# Refining a nanobody against arsenate reductase

A leucine on a loop of arsenate reductase from Thermoprotei, the target here, sits among aromatic and valine side chains of the starting nanobody. All structures and binding changes described below are computed, not measured.

Target sequence: MGIEKLILVTAKHLPQHKYFENIAKQLSKELNVPLDIVEEDYVFANTYGEKDEFGMAWLPQLFAQIDSEIKPILTRLPINEKTLDVDVEKAREVVLNALGVKT

Starting nanobody: QGQLVESGGGLVQPGGSLRLSCADAGSTSNLLFKAWYRQAPGKERELVARIRSSGSIYYADFVKGRFTISRDNAKSTLYLQMNSLKPEDTAMYYCARVRAAPGGPEVYWGQGTRVTVSA

Numbering runs sequentially along each chain, not by an antibody scheme. The leucine is target Leu84, and it meets binder Phe33, Tyr37, Val98, Val107 and Trp109. The binder's third binding loop, CDR3, also reaches target Pro15, Gln16, Trp58 and Arg76. Each step modifies the working design, meaning the best so far.

Step 1. Tyrosine goes in place of Arg52 in the binder's CDR2, and phenylalanine in place of Pro102 in CDR3. The arginine has no steady partner, while the proline rests on target Trp58 and hydrogen-bonds through its backbone to target Arg76. Predicted affinity comes out far behind that of the starting design. No reliable placement emerges, and the two effects cannot be separated.

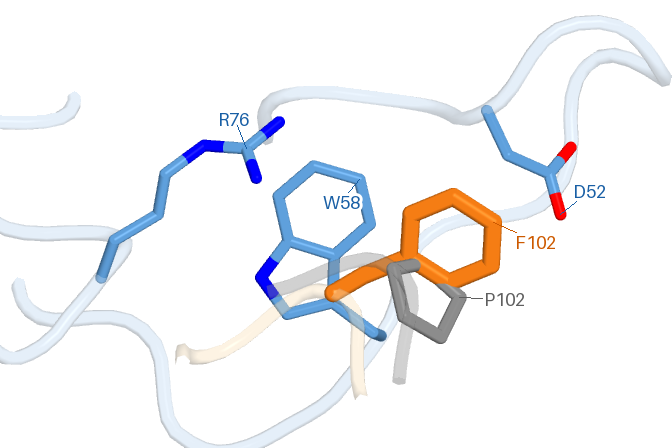
Phenylalanine in place of Pro102 near target Asp52, Trp58 and Arg76, with the old side chain gray, the new one orange and target residues blue. Here and below, any dashes link polar atoms that lie close in one sampled model; some don't hold up in repeat predictions, and the text doesn't count them.

Step 2. Threonine goes in place of Glu106, a CDR3 residue lying against target Pro15 and Gln16. Upon this replacement, the complex is predicted to form far less readily. Its geometry is uncertain, but a short, branched side chain may lack glutamate's reach.

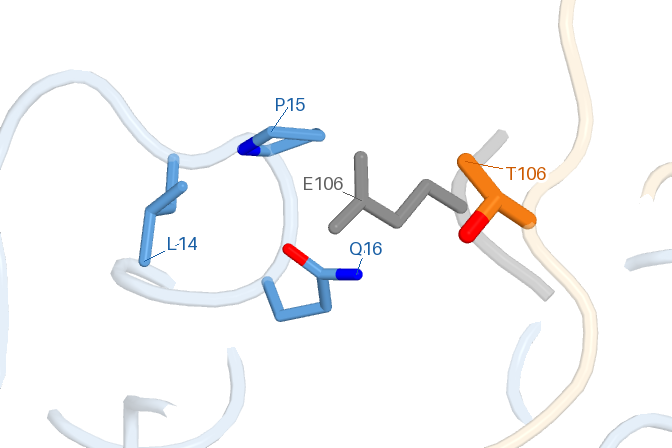
Threonine in place of Glu106, near target Leu14, Pro15 and Gln16.

Step 3. Consider glycine in place of Phe33, whose ring extends from CDR1 onto target Leu84. This greatly improves predicted binding and is carried forward. Glycine only grazes Leu84, and the binder shifts. Its framework residue Tyr37 stops packing against target Thr83 and Leu84, and its Glu44 leaves Thr83. In exchange, binder Leu47 settles against Thr83, while binder Tyr37 and Arg50 hydrogen-bond to the target backbone at Thr83 and Lys82, respectively. Removing the ring probably lets the target loop find a better seat.

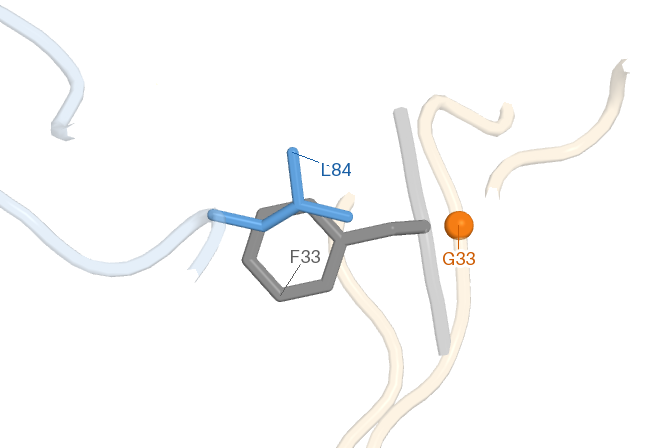
Glycine in place of Phe33 beside target Leu84, with the old binder laid onto the new pose.

Step 4. Isoleucine goes in place of Leu32 in CDR1, and asparagine in place of Tyr108 in CDR3. The leucine brushes target Ile79 and Leu84, and the tyrosine lies on target Pro15. With both in place, predicted binding is stronger, and the pair joins the working design. Ile32 now packs against Ile79 and Leu84, and Asn108 keeps the Pro15 contact, although binder Pro105 loses target Val86. Isoleucine branches closer to the backbone and may fit this nonpolar patch better, but this step alone cannot credit either replacement.

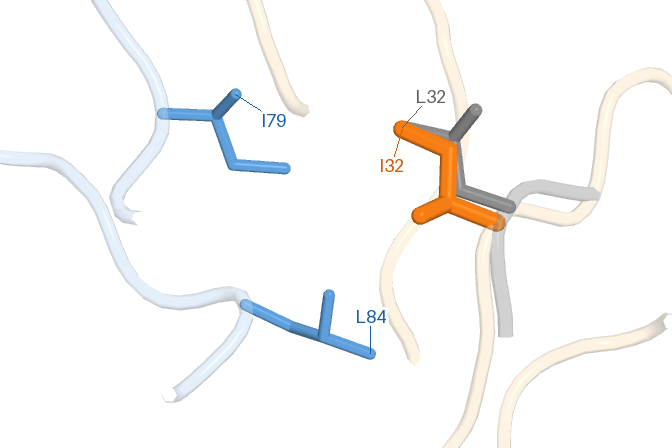
Isoleucine in place of Leu32, beside target Ile79 and Leu84.

Step 5. CDR3 takes alanine in place of Val107, which now contacts target Tyr19, and proline in place of Asn108, which contacts target Pro15. Computed scoring places the variant far below the working design, with no dependable pose. Alanine offers the tyrosine less surface and proline restricts the backbone, so either could be responsible.

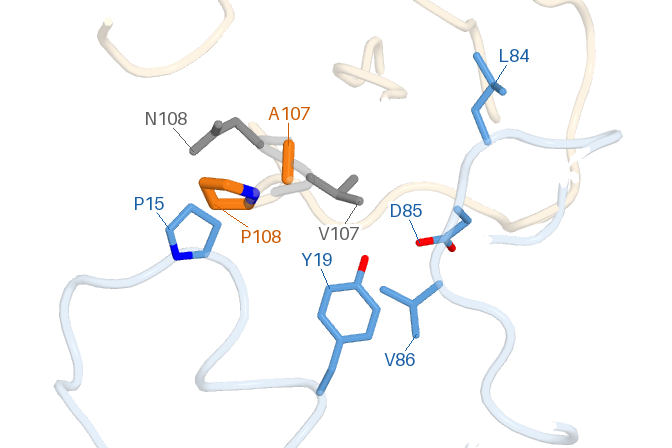
Alanine in place of Val107 and proline in place of Asn108, overlaid on the earlier pose near target Pro15, Tyr19 and Leu84.

Step 6. Tryptophan goes in place of Gly103, where the CDR3 backbone hydrogen-bonds to the backbone of target Leu77. Modelled affinity falls far behind that of the working design, and the binder cannot be placed with confidence. Such close backbone pairing probably leaves little room for a large ring, or relies on glycine's flexibility.

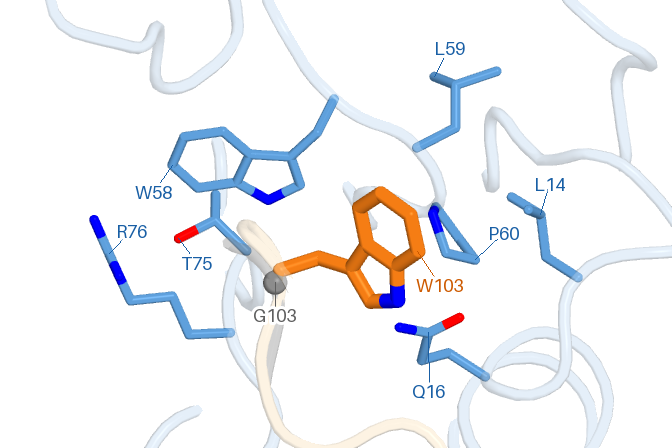
Tryptophan in place of Gly103, overlaid on the earlier pose near target Gln16, Trp58, Thr75 and Arg76.

Step 7. Asparagine goes in place of Arg50, a CDR2 residue that hydrogen-bonds to the backbone of target Lys82 and leans on target Leu84. The complex is then expected to form much less readily. No clear arrangement emerges, but asparagine is plausibly too short to make both contacts.

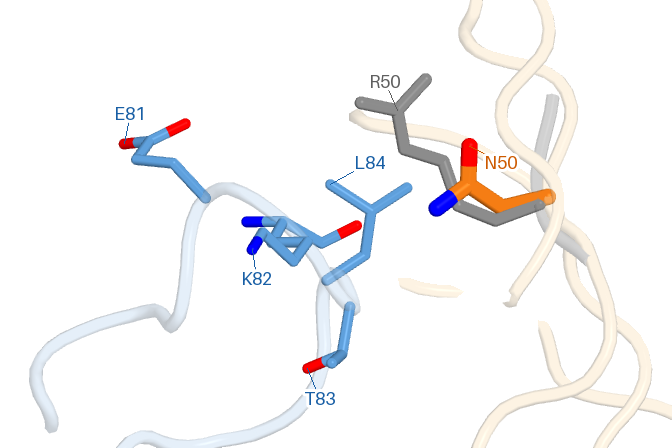
Asparagine in place of Arg50, overlaid on the earlier pose near target Glu81, Lys82, Thr83 and Leu84.

Step 8. Consider asparagine in place of Ile32, the CDR1 partner of target Ile79 and Leu84. It sharply worsens predicted binding and leaves the pose unresolved. A polar amide probably cannot reproduce isoleucine's fit against these hydrocarbon side chains.

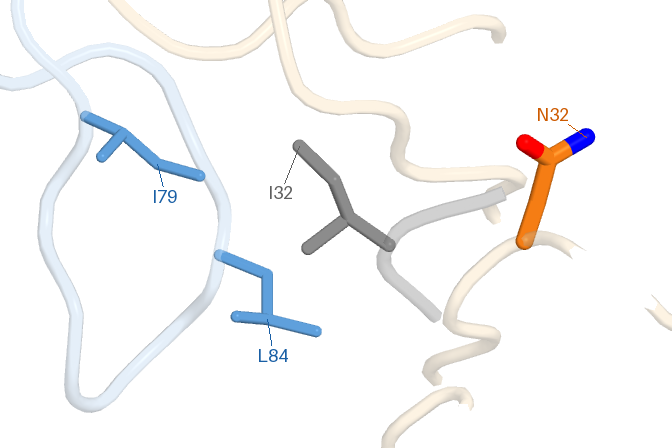
Asparagine in place of Ile32, overlaid on the earlier pose beside target Ile79 and Leu84.

Step 9. CDR3 takes aspartate in place of Pro102, which meets target Trp58 and Arg76, and leucine in place of Val107, which meets target Tyr19. With these in place, computed binding is much weaker than for the working design. There are no trustworthy contacts to show whether the new charge, the added bulk or both are to blame.

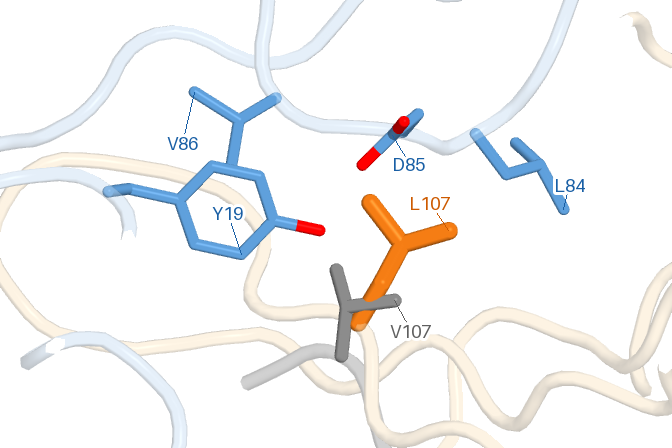
Leucine in place of Val107, overlaid on the earlier pose near target Tyr19, Leu84, Asp85 and Val86.

Step 10. Leucine goes in place of Pro105, whose ring sits in CDR3 against target Leu77 and Ile79. The prediction ranks this far below the working design and yields no convincing pose. Since leucine is also nonpolar, proline's compact shape or its hold on the loop may be what matters.

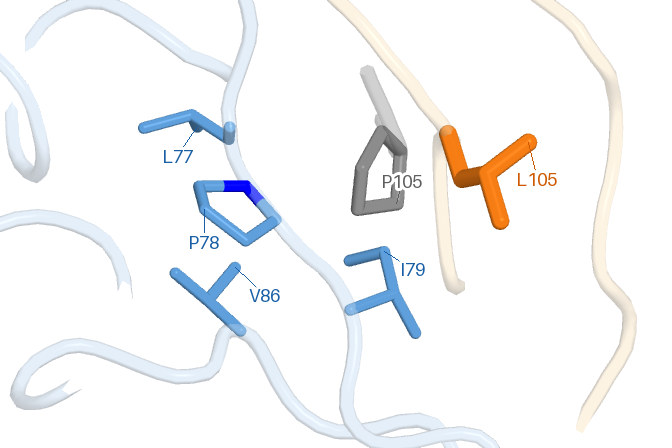
Leucine in place of Pro105, near target Leu77, Pro78, Ile79 and Val86.

Step 11. The binder takes leucine in place of Ile32, which contacts target Ile79 and Leu84, and alanine in place of Gly104, a CDR3 residue that skims target Gln16 and Leu77. Predicted affinity trails the working design by a wide margin, and the placement is uncertain. Altered packing in CDR1 or an extra methyl group in CDR3 could each contribute.

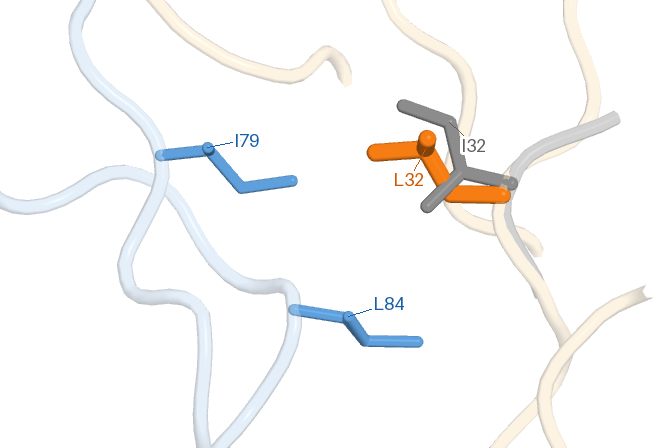
Leucine in place of Ile32, overlaid on the earlier pose beside target Ile79 and Leu84.

Step 12. Aspartate in place of Pro102, the binder's contact with target Trp58 and Arg76, now comes alone. The complex is predicted to form far less readily, and no firm pose results. This replacement is therefore harmful by itself in the model, perhaps because a carboxylate neither lies well on tryptophan nor stiffens the loop.

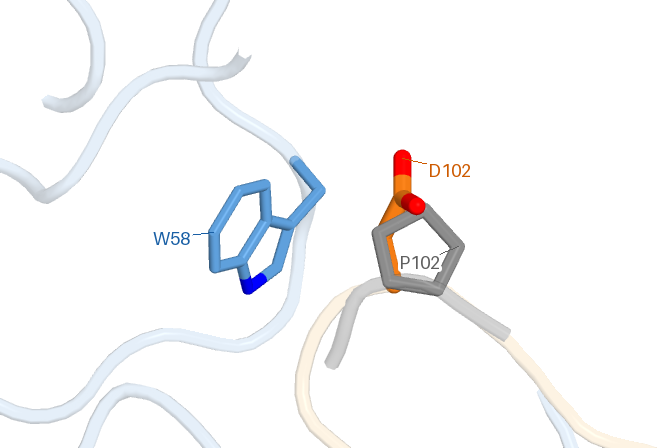
Aspartate in place of Pro102, overlaid on the earlier pose beside target Trp58.

Step 13. Consider leucine in place of Glu106, which touches target Pro15, together with aspartate in place of Pro102 beside target Trp58 and Arg76. This CDR3 pair greatly worsens modelled binding, with no reliable interface. Leucine fails to rescue the aspartate, but its own effect remains unknown.

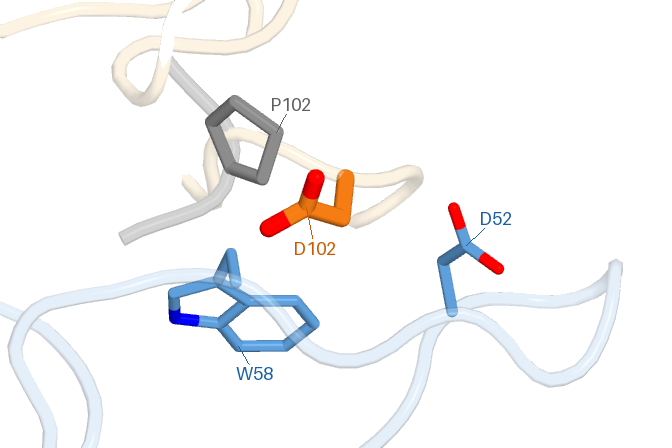
Aspartate in place of Pro102, near target Asp52 and Trp58.

Step 14. Leucine in place of Ile32 is tried singly, where CDR1 meets target Ile79 and Leu84. Predicted binding is much weaker than for the working design. Although the new contacts are unresolved, the residues are isomers, so shape appears to matter beyond hydrophobicity. This supports a role for isoleucine in step 4.

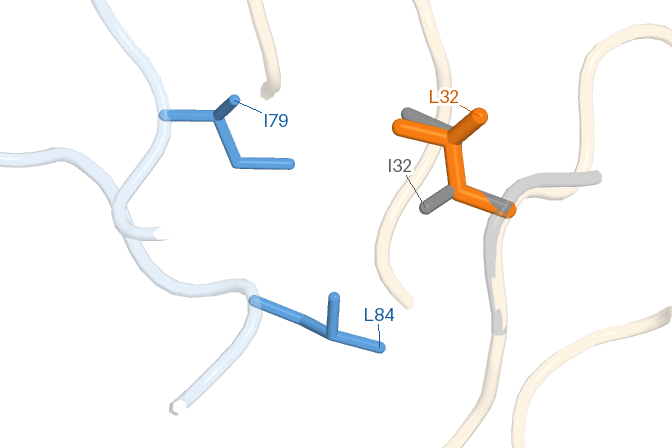
Leucine in place of Ile32, superposed on the earlier pose with target Ile79 and Leu84.

Step 15. Serine goes in place of Arg52. Unengaged at the start, this CDR2 arginine now forms a salt bridge with target Glu81, hydrogen-bonds to its backbone and rests on target Leu84. Computed scoring puts the variant far below the working design, without a settled pose. Small, neutral serine probably lacks both the reach and the charge.

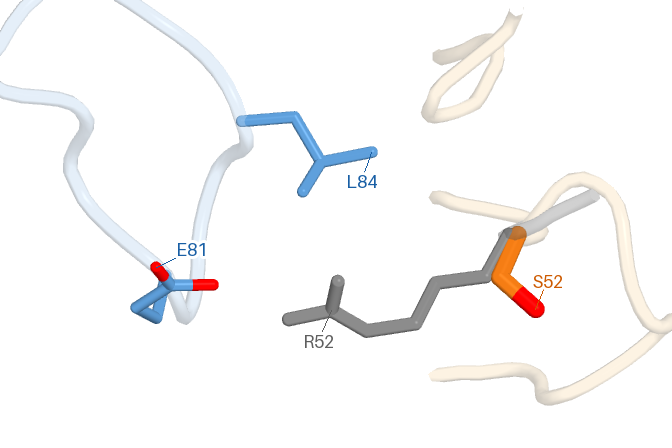
Serine in place of Arg52, overlaid on the earlier pose near target Glu81 and Leu84.

Step 16. Tyrosine goes in place of Arg52, the same binder partner of target Glu81 and Leu84. Expected affinity comes out far behind that of the working design, and the arrangement is again uncertain. Neither a small nor a large neutral residue substitutes, which suggests a need for arginine's charge and flexible length.

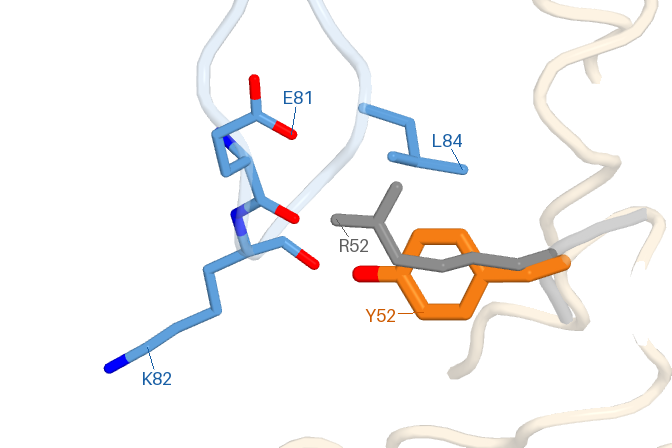
Tyrosine in place of Arg52, overlaid on the earlier pose near target Glu81, Lys82 and Leu84.

The best design overall comes from step 4, with isoleucine in place of Leu32, glycine in place of Phe33 and asparagine in place of Tyr108. It is predicted to bind far better than the start, through a confidently modelled interface.

Final nanobody: QGQLVESGGGLVQPGGSLRLSCADAGSTSNLIGKAWYRQAPGKERELVARIRSSGSIYYADFVKGRFTISRDNAKSTLYLQMNSLKPEDTAMYYCARVRAAPGGPEVNWGQGTRVTVSA

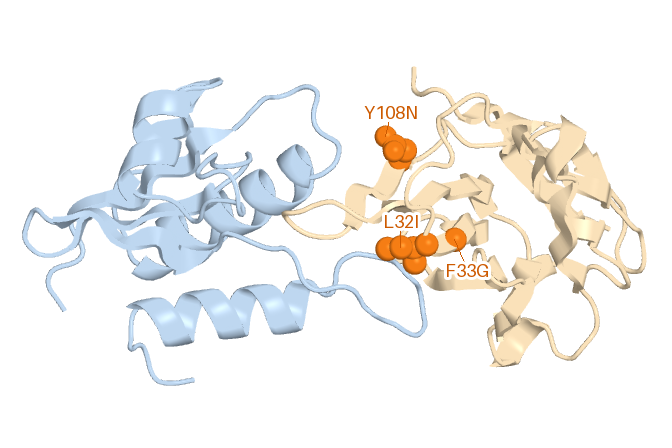
The whole final complex, with the target pale blue, the binder pale orange and side chains that differ from the start as orange spheres.

The predictions favor a binder that makes room for the target loop from Ile79 to Leu84 and hydrogen-bonds to its backbone. On the binder, that means glycine rather than phenylalanine at 33, isoleucine at 32 for nonpolar packing, Tyr37 and Leu47 beside target Thr83, and long arginines at 50 and 52 reaching the Lys82 backbone and Glu81 of the target. In CDR3 they favor Pro102 against target Trp58, Gly103 paired with the backbone of target Leu77, and Pro105 against target Leu77 and Ile79.

They disfavor neutral substitutes for those arginines, asparagine or even leucine at 32, aspartate at 102, added bulk at 103 or 105 and, at least in the starting design, threonine at 106. Binder positions 104, 107 and 108 change only alongside others, so their individual needs remain open.